Engineer: The target is a YlxP-like protein. The site is a helix and the strands beside it, together with nearby loops, and the binder is a nanobody.

Target sequence: MSIGSLIIEAMIYNAQSLKQKRSVTKSVAARLKQRLNVSIAEINHQDVWQRTEWAIVSVSAEKKQAEKELQKAISILETYNDLEITNITWEWL

Starting nanobody: QLQLVESGGGLVQAGGSMRLSCAASRNTVDYVMGWHRQAPGKQRELVAKILGSRGAYADSVKGRFTISRDNTKNTVYLQMNSLKVEDTAVYYCAARHFLGSEMYWGQGTQVTVSS

A model of the two together, with the target as the first chain:
Amino acid sequence: MSIGSLIIEAMIYNAQSLKQKRSVTKSVAARLKQRLNVSIAEINHQDVWQRTEWAIVSVSAEKKQAEKELQKAISILETYNDLEITNITWEWL
Amino acid sequence: QLQLVESGGGLVQAGGSMRLSCAASRNTVDYVMGWHRQAPGKQRELVAKILGSRGAYADSVKGRFTISRDNTKNTVYLQMNSLKVEDTAVYYCAARHFLGSEMYWGQGTQVTVSS
């Protein structure tokens, strides 16, 4: 059994309010949950409109499967034009 | 490690076109390649990025700019059409391995759009 996590820090360009930021972060969370077997939460910068930090977690019987799922999560994030990943930390349990 | 060199900038009239090039010192297949710009007195902003063959664009340039790559030449391009005065900036090529955090930057090329 492997539990993989990503801690992702990102910028959200053009957000001029918390409402605009949350529209982006909610869209990201919904798409990841719909497309992947992951759990996602914003863990920092909840009150900052141009920044976010997520934890994204996948569990599998094997590390390779959890890793592939988390790599797909990163690829989906890179499809967002108003989002730039500034830091990625991988952790394994 | 990874070196990026921009070229193709210069002076252009509004409504004109320009193509920027970014030559990488090595294979960038697994990198998110991108163009950022910084106008005087403003923060640097993402203009376009590409991973594989999929490009993504800032709203201010959608439909006017196209990012592309030629992996045989380790080169990324930004085709800029219908240029506006507000596109005036220093344009930087950037690269990040899609699984990592380190950003590599070029030294920048000036684009000036005159009315």

How should I read the results?

Analyst: Every structure and every change in binding here is a computed prediction, with nothing measured in a lab. Residues are numbered sequentially along each chain, without an antibody numbering scheme. Each design is made from the best one so far, the baseline, and compared with it.

Engineer: The first substitution is Arg96Lys, in the nanobody's CDR3. What does the arginine do?

Analyst: It forms a salt bridge with target Glu78 and rests against target Ile85. With lysine, predicted binding is far weaker, and the nanobody has no reliable placement on the target. Since the positive charge is kept, the position probably depends on arginine's longer reach or its broad, hydrogen-bonding guanidinium group.

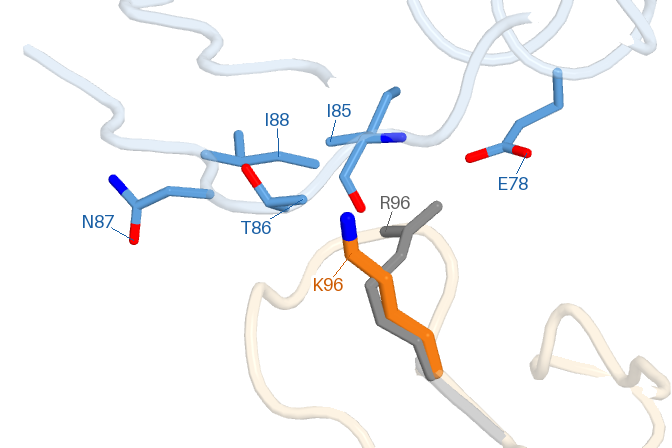
Arg96Lys is overlaid on the earlier pose, with the old side chain gray, the new one orange, and target residues including Glu78 and Ile85 blue. The close-ups each come from a single predicted structure, whose polar contacts are dashed; the discussion ignores those that don't recur across predictions.

Engineer: What about Phe98Pro, in the same loop?

Analyst: Phe98 only grazes target Ile74, Ser75 and Ile88. The design is predicted to bind more weakly, and its docking is uncertain. Proline restricts the backbone, so it may disturb the shape of CDR3.

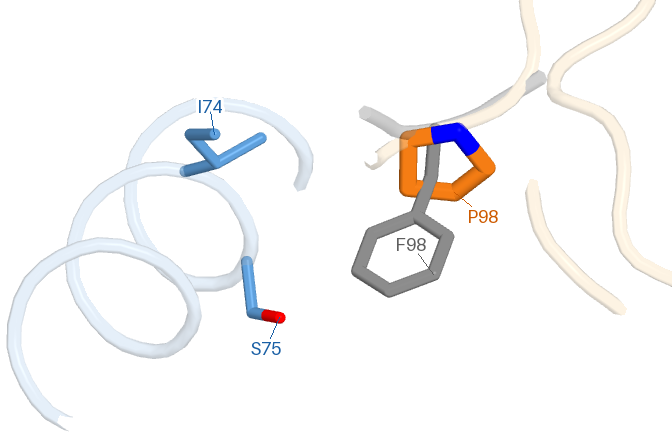
Phe98Pro is shown beside target Ile74 and Ser75.

Engineer: How does Lys49Leu fare, in CDR2?

Analyst: Lys49 lies against target Glu78, makes a salt bridge with it, and hydrogen-bonds to the backbone of target Leu83. Leucine gives weaker predicted binding and no dependable model of the complex. A hydrocarbon side chain can supply neither polar interaction, which is the likely cost.

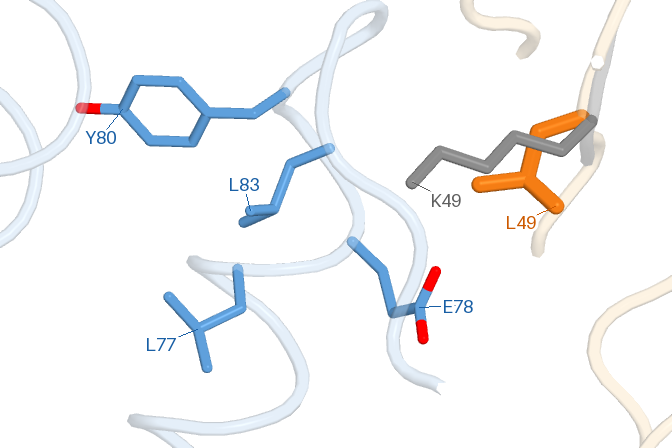
Lys49Leu is overlaid on the earlier pose near target Leu77, Glu78, Tyr80 and Leu83.

Engineer: Back in CDR3, what happens with Phe98Asn?

Analyst: This removes the ring's light contacts with target Ile74, Ser75 and Ile88. Predicted binding is weaker, so the starting nanobody remains the baseline. The arrangement is too uncertain to read contacts from, but a small polar amide may be a poor neighbor for two isoleucines.

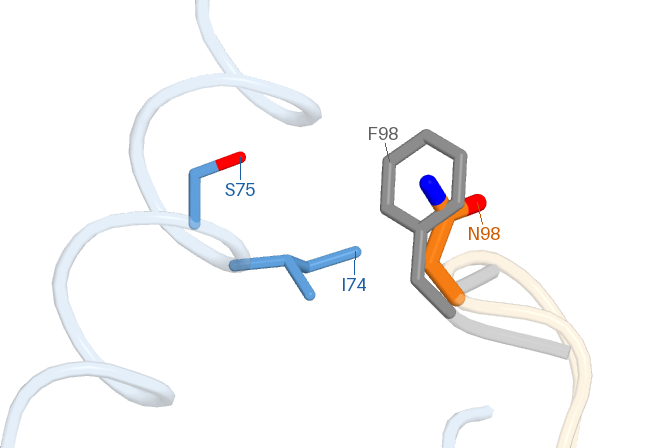
Phe98Asn appears with target Ile74 and Ser75.

Engineer: And Met103Arg, further along CDR3?

Analyst: Met103 just brushes target Glu84. Predicted binding is stronger with arginine, and this design becomes the baseline. Arg103 settles against Glu84, forms a salt bridge with it, and hydrogen-bonds to the backbone of target Ile85. A long, positive side chain seems to suit this strand because it can engage both an acid and the main chain.

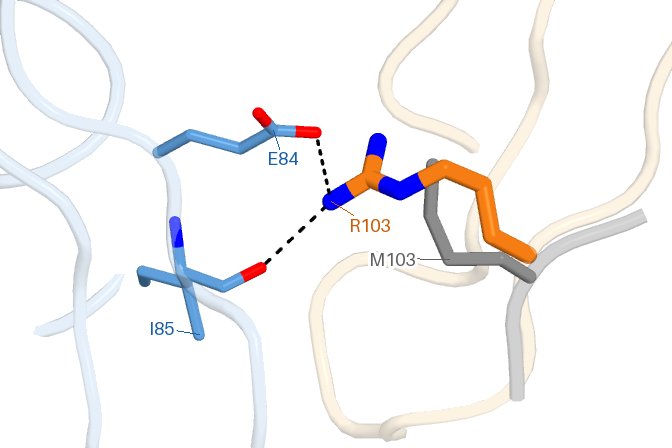
Met103Arg is shown next to target Glu84 and Ile85.

Engineer: From that baseline, what does Arg103Gln do?

Analyst: It replaces the side chain that bonds to target Glu84 and the Ile85 backbone. Binding is predicted to be weaker, with no trustworthy pose. Glutamine can donate hydrogen bonds, but it is shorter and neutral, so the missing salt bridge is a plausible cause.

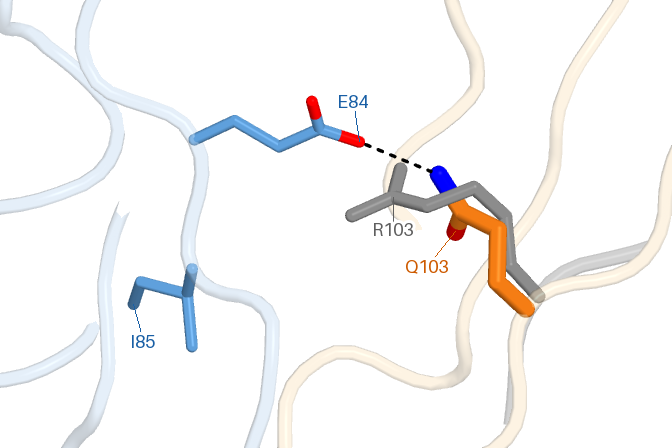
Target Glu84 and Ile85 are drawn around Arg103Gln.

Engineer: And Arg103Thr?

Analyst: The same arginine contacts with target Glu84 and Ile85 are at stake. Here predicted binding is far weaker, and the complex is poorly defined. Threonine is uncharged and probably much too short to span the gap to that strand.

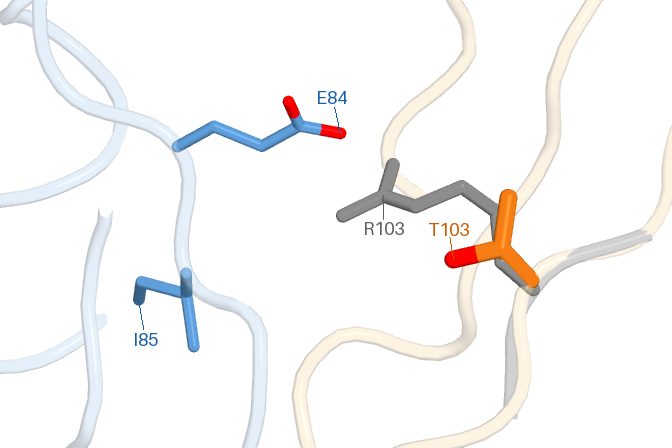
Arg103Thr is overlaid on the earlier pose beside target Glu84 and Ile85.

Engineer: What comes of Leu51Lys, in CDR2?

Analyst: Leu51 sits against Glu78 on the target helix. Lysine makes predicted binding weaker and finds no lasting partner. Elsewhere, binder His36 loses its hydrogen bond to target Glu84, binder Lys49 loses one to the target Tyr80 backbone, and binder Arg103 no longer packs against Glu84. Despite the nearby acid, leucine's packing seems more useful than another charge, perhaps because binder Lys49 and Arg96 already pair with Glu78.

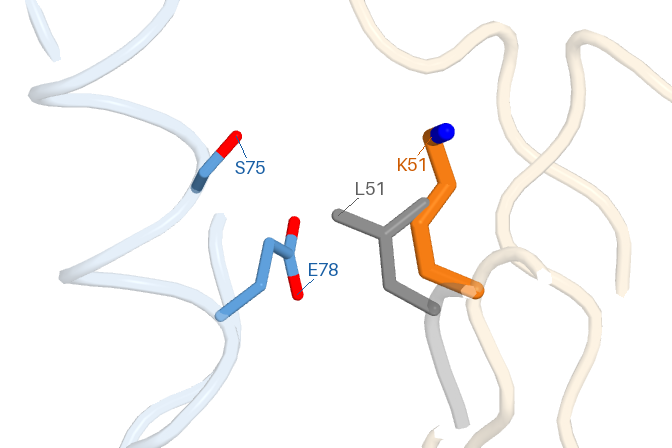
Leu51Lys is shown with target Ser75 and Glu78.

Engineer: How about Arg103Ala?

Analyst: This cuts the side chain that reaches target Glu84 and Ile85 down to a methyl group. Far weaker binding is predicted, without a credible docked structure. Together with glutamine and threonine, it suggests that both charge and length matter here.

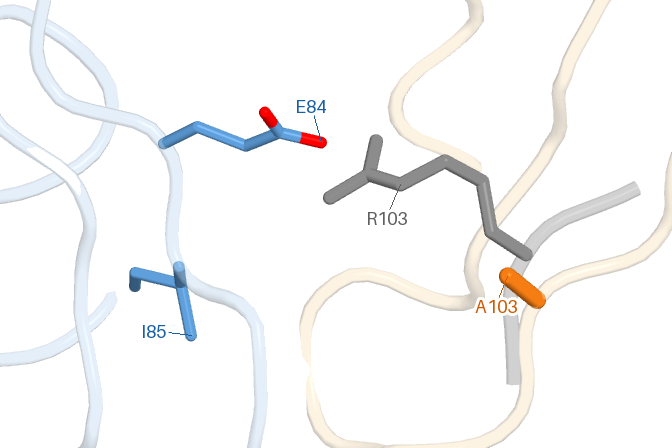
Arg103Ala appears beside target Glu84 and Ile85.

Engineer: What does Ala58Ser change, in CDR2?

Analyst: Ala58 makes only glancing contact with target Asn81. Predicted binding is about the same, and the baseline keeps alanine. Serine has no persistent contact with the target, so its hydroxyl apparently adds nothing useful.

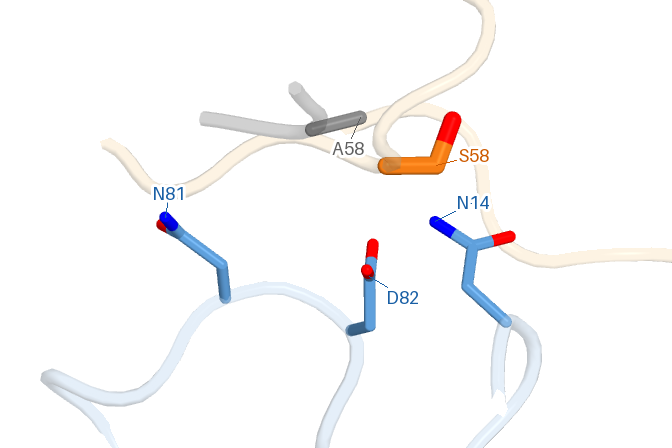
Ala58Ser is shown near target Asn14, Asn81 and Asp82.

Engineer: And its neighbor, with Tyr57His?

Analyst: Tyr57 also scarcely reaches target Asn81. Histidine gives stronger predicted binding and joins Arg103 in the baseline. The backbone of His57 now hydrogen-bonds to Asn81, and binder Asp59 gains a hydrogen bond to the same residue. Because histidine's bond comes from its main chain, the benefit may lie in how this stretch sits against the target loop.

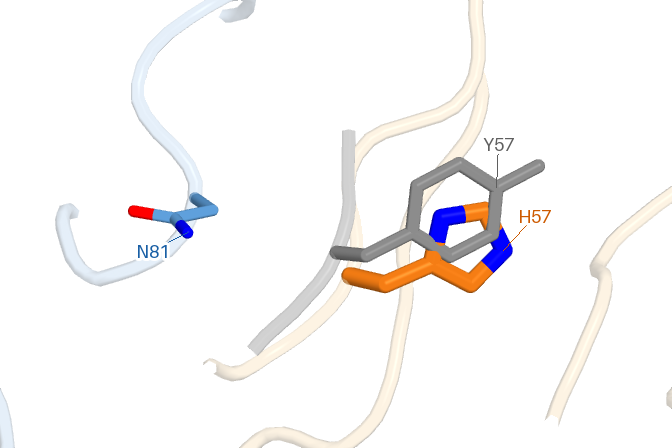
Tyr57His is drawn with target Asn81.

Engineer: With His57 in place, what does Ala58Arg do?

Analyst: The alanine now skims target Asn81 and Asp82. Predicted binding becomes far stronger, making this the new baseline. Arg58 lies against target Tyr13 and Asp82 and forms a salt bridge with the aspartate.

The binder's framework shifts its contacts too. Leu46 gains a backbone hydrogen bond to target Tyr13 and packing against target Glu84, while Asp59 trades its bond to target Asn81 for a backbone bond to Asp82. Packing is lost between binder Ala56 and Asn81, and between binder Arg103 and Glu84. Arginine probably helps by spanning two target loops, offering a broad surface to the ring and a charge to the acid.

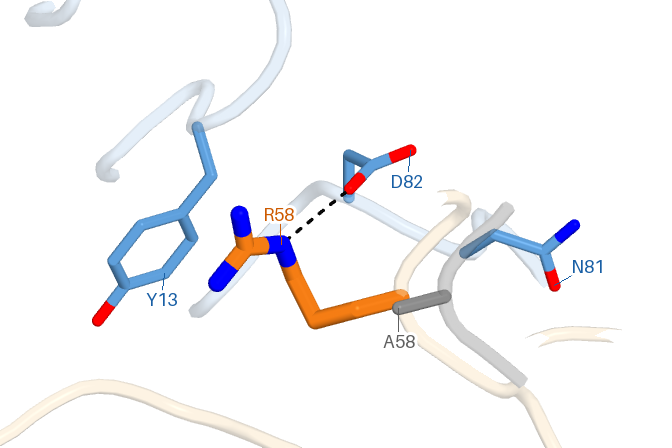
Ala58Arg is shown among target Tyr13, Asn81 and Asp82.

Engineer: How does Leu51Thr compare with that baseline?

Analyst: Leu51 now rests on both Ser75 and Glu78 of the target. With threonine, predicted binding is weaker. It hardly reaches Glu78, and binder His57 loses its backbone bond to target Asn81, although binder Phe98 gains packing against target Ile74 and Ser75. The shorter, more polar side chain likely covers the helix less well.

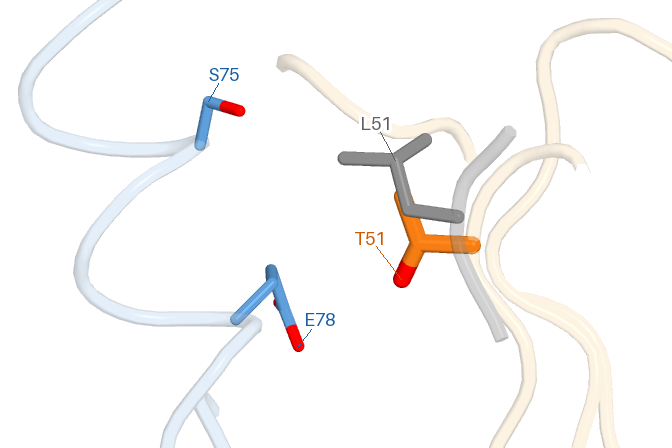
Leu51Thr appears with target Ser75 and Glu78.

Engineer: What about Arg58Val?

Analyst: Arg58 contacts target Tyr13 and pairs with target Asp82. The valine design is predicted to bind far more weakly. Val58 holds no consistent contact, binder Leu46 loses its backbone bond to Tyr13, and binder Asp59 stops packing against Asp82. Valine presumably lacks both the reach and the charge to join these loops.

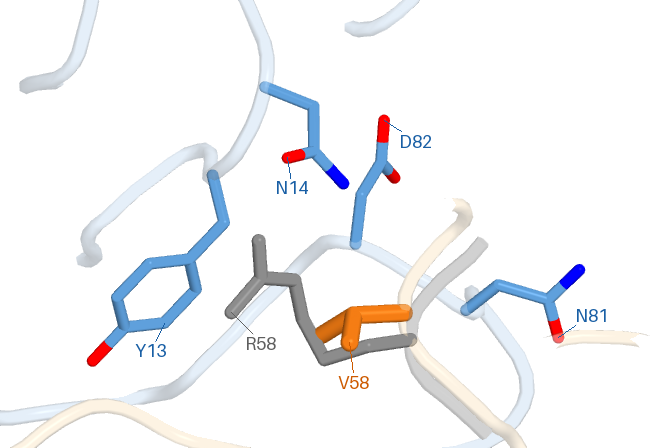
Arg58Val is shown with target Tyr13, Asn14, Asn81 and Asp82.

Engineer: And Arg58Lys?

Analyst: This keeps a positive charge where arginine meets target Tyr13 and Asp82. Predicted binding is far weaker. Lysine instead hydrogen-bonds to the target Thr79 backbone and leans on target Asn81. Binder Lys49 and Asp59 gain contacts with Asn81, as does binder Phe98 with target Ile74. However, the backbone bonds from binder Leu46 to Tyr13 and binder His57 to Asn81 disappear, along with binder Arg54's packing against Thr79. Charge alone seems insufficient, which points to arginine's flat guanidinium group.

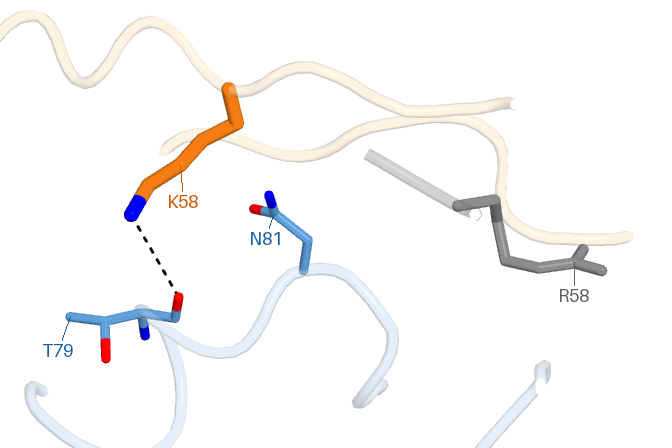
Arg58Lys is shown near target Thr79 and Asn81, with the old binder overlaid on the new pose.

Engineer: What does Phe98Pro do on the present baseline?

Analyst: Here Phe98 lightly touches target Gln71, Ile74, Ser75 and Ile88. Proline again leaves predicted binding weaker. It grazes only the two isoleucines, while binder Arg103 regains packing against target Glu84. These small contact changes explain little, so a constraint on the loop remains a possible cause.

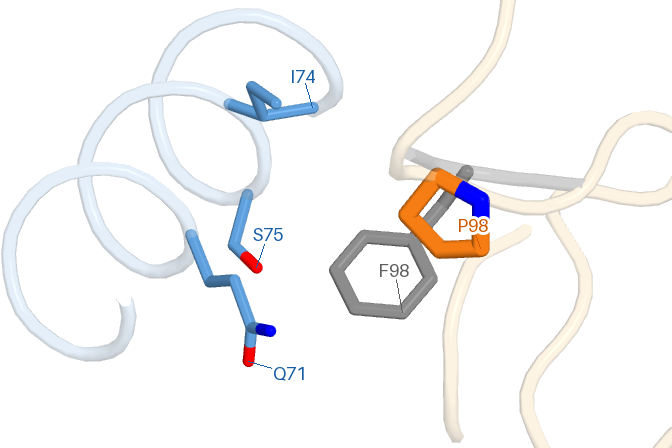
Phe98Pro is drawn beside target Gln71, Ile74 and Ser75.

Engineer: How about Leu99His, next to it in CDR3?

Analyst: Leu99 nestles against target Gln71 and Trp90, and its backbone hydrogen-bonds to Trp90. The prediction is far weaker binding. Histidine keeps the backbone bond and the Gln71 packing, and even adds a hydrogen bond to Gln71, but it no longer packs against Trp90. The nonpolar contact with the tryptophan appears to be worth more than the added polar bond.

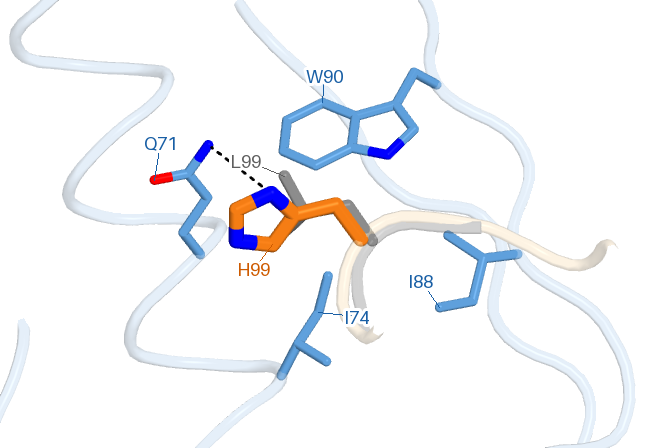
Leu99His is shown among target Gln71, Ile74, Ile88 and Trp90.

Engineer: What happens with Leu51Val?

Analyst: Leucine covers target Ser75 and Glu78. Predicted binding is weaker with valine, which keeps only the Glu78 contact. Binder Phe98 gains packing against target Ile74 and Ser75, but binder Val32 loses its packing against Glu78, and binder His57 its bond to target Asn81. As valine is also nonpolar, leucine's length and shape seem to matter.

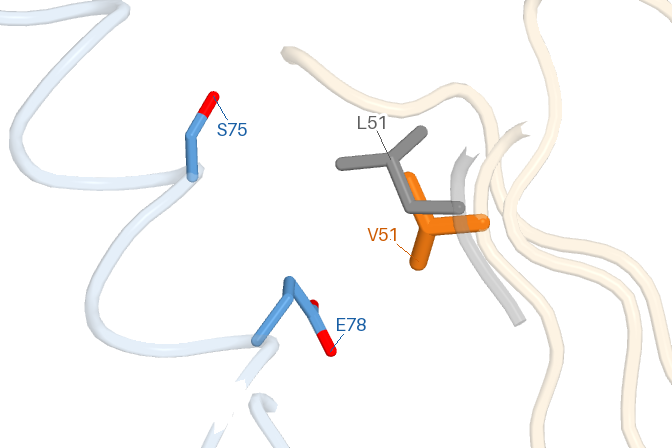
Leu51Val appears next to target Ser75 and Glu78.

Engineer: And Phe98Ile?

Analyst: The ring has only faint contacts with target Gln71, Ile74, Ser75 and Ile88. Predicted binding is essentially unchanged, so phenylalanine stays. Ile98 packs against Ile74 and binder Arg103 against target Glu84, while binder Leu51 loses its packing against target Glu78. These changes may offset one another, and the position seems to tolerate another bulky nonpolar residue.

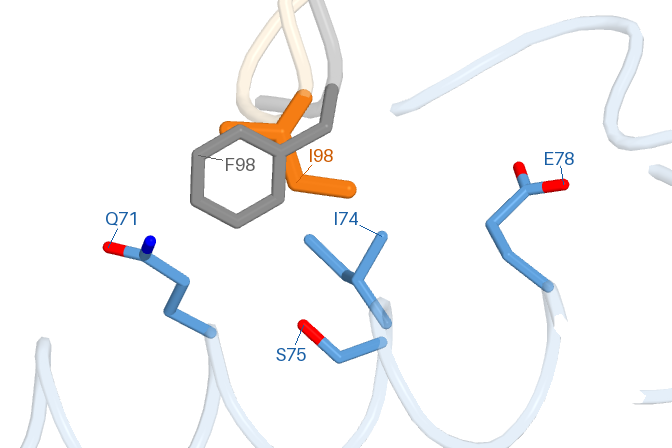
Phe98Ile is shown with target Gln71, Ile74, Ser75 and Glu78.

Engineer: Which design is best overall?

Analyst: The one carrying Tyr57His/Ala58Arg/Met103Arg. Its predicted binding is far stronger than the starting nanobody's, and its interface is modelled with confidence.

Final sequence: QLQLVESGGGLVQAGGSMRLSCAASRNTVDYVMGWHRQAPGKQRELVAKILGSRGAHRDSVKGRFTISRDNTKNTVYLQMNSLKVEDTAVYYCAARHFLGSERYWGQGTQVTVSS

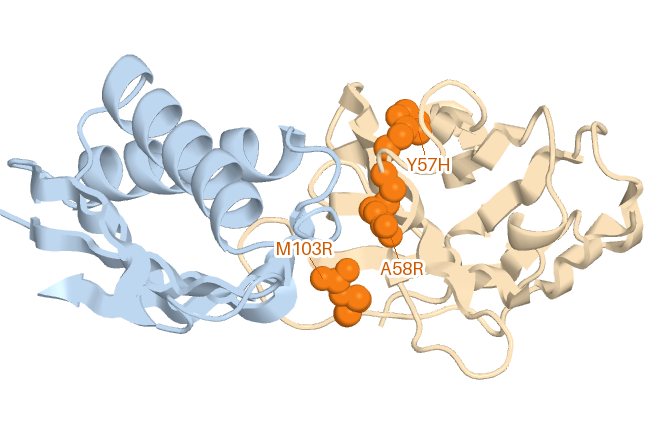
The whole final complex shows the target in pale blue and the binder in pale orange, with the Tyr57His/Ala58Arg/Met103Arg side chains as orange spheres.

Engineer: So what does this target want from a binder?

Analyst: The predictions favor positive side chains placed to meet the target's acids: binder Lys49 and Arg96 at Glu78, Arg58 at Asp82 beside Tyr13, and Arg103 at Glu84. Positions 58 and 96 favor arginine specifically, since lysine is predicted to bind far more weakly at both.

Around those charges, they favor leucine at binder position 51 against the target helix, and at 99 against target Trp90. Histidine is preferred over tyrosine at binder position 57, where the backbone meets target Asn81, and position 98 accepts phenylalanine or isoleucine.

In the binder, the predictions argue against shorter, neutral replacements for Lys49, Arg58 and Arg103, against proline or asparagine at 98, and against threonine or valine at 51. They also disfavor giving up nonpolar packing for an extra charge or hydrogen bond, as with lysine at 51 or histidine at 99.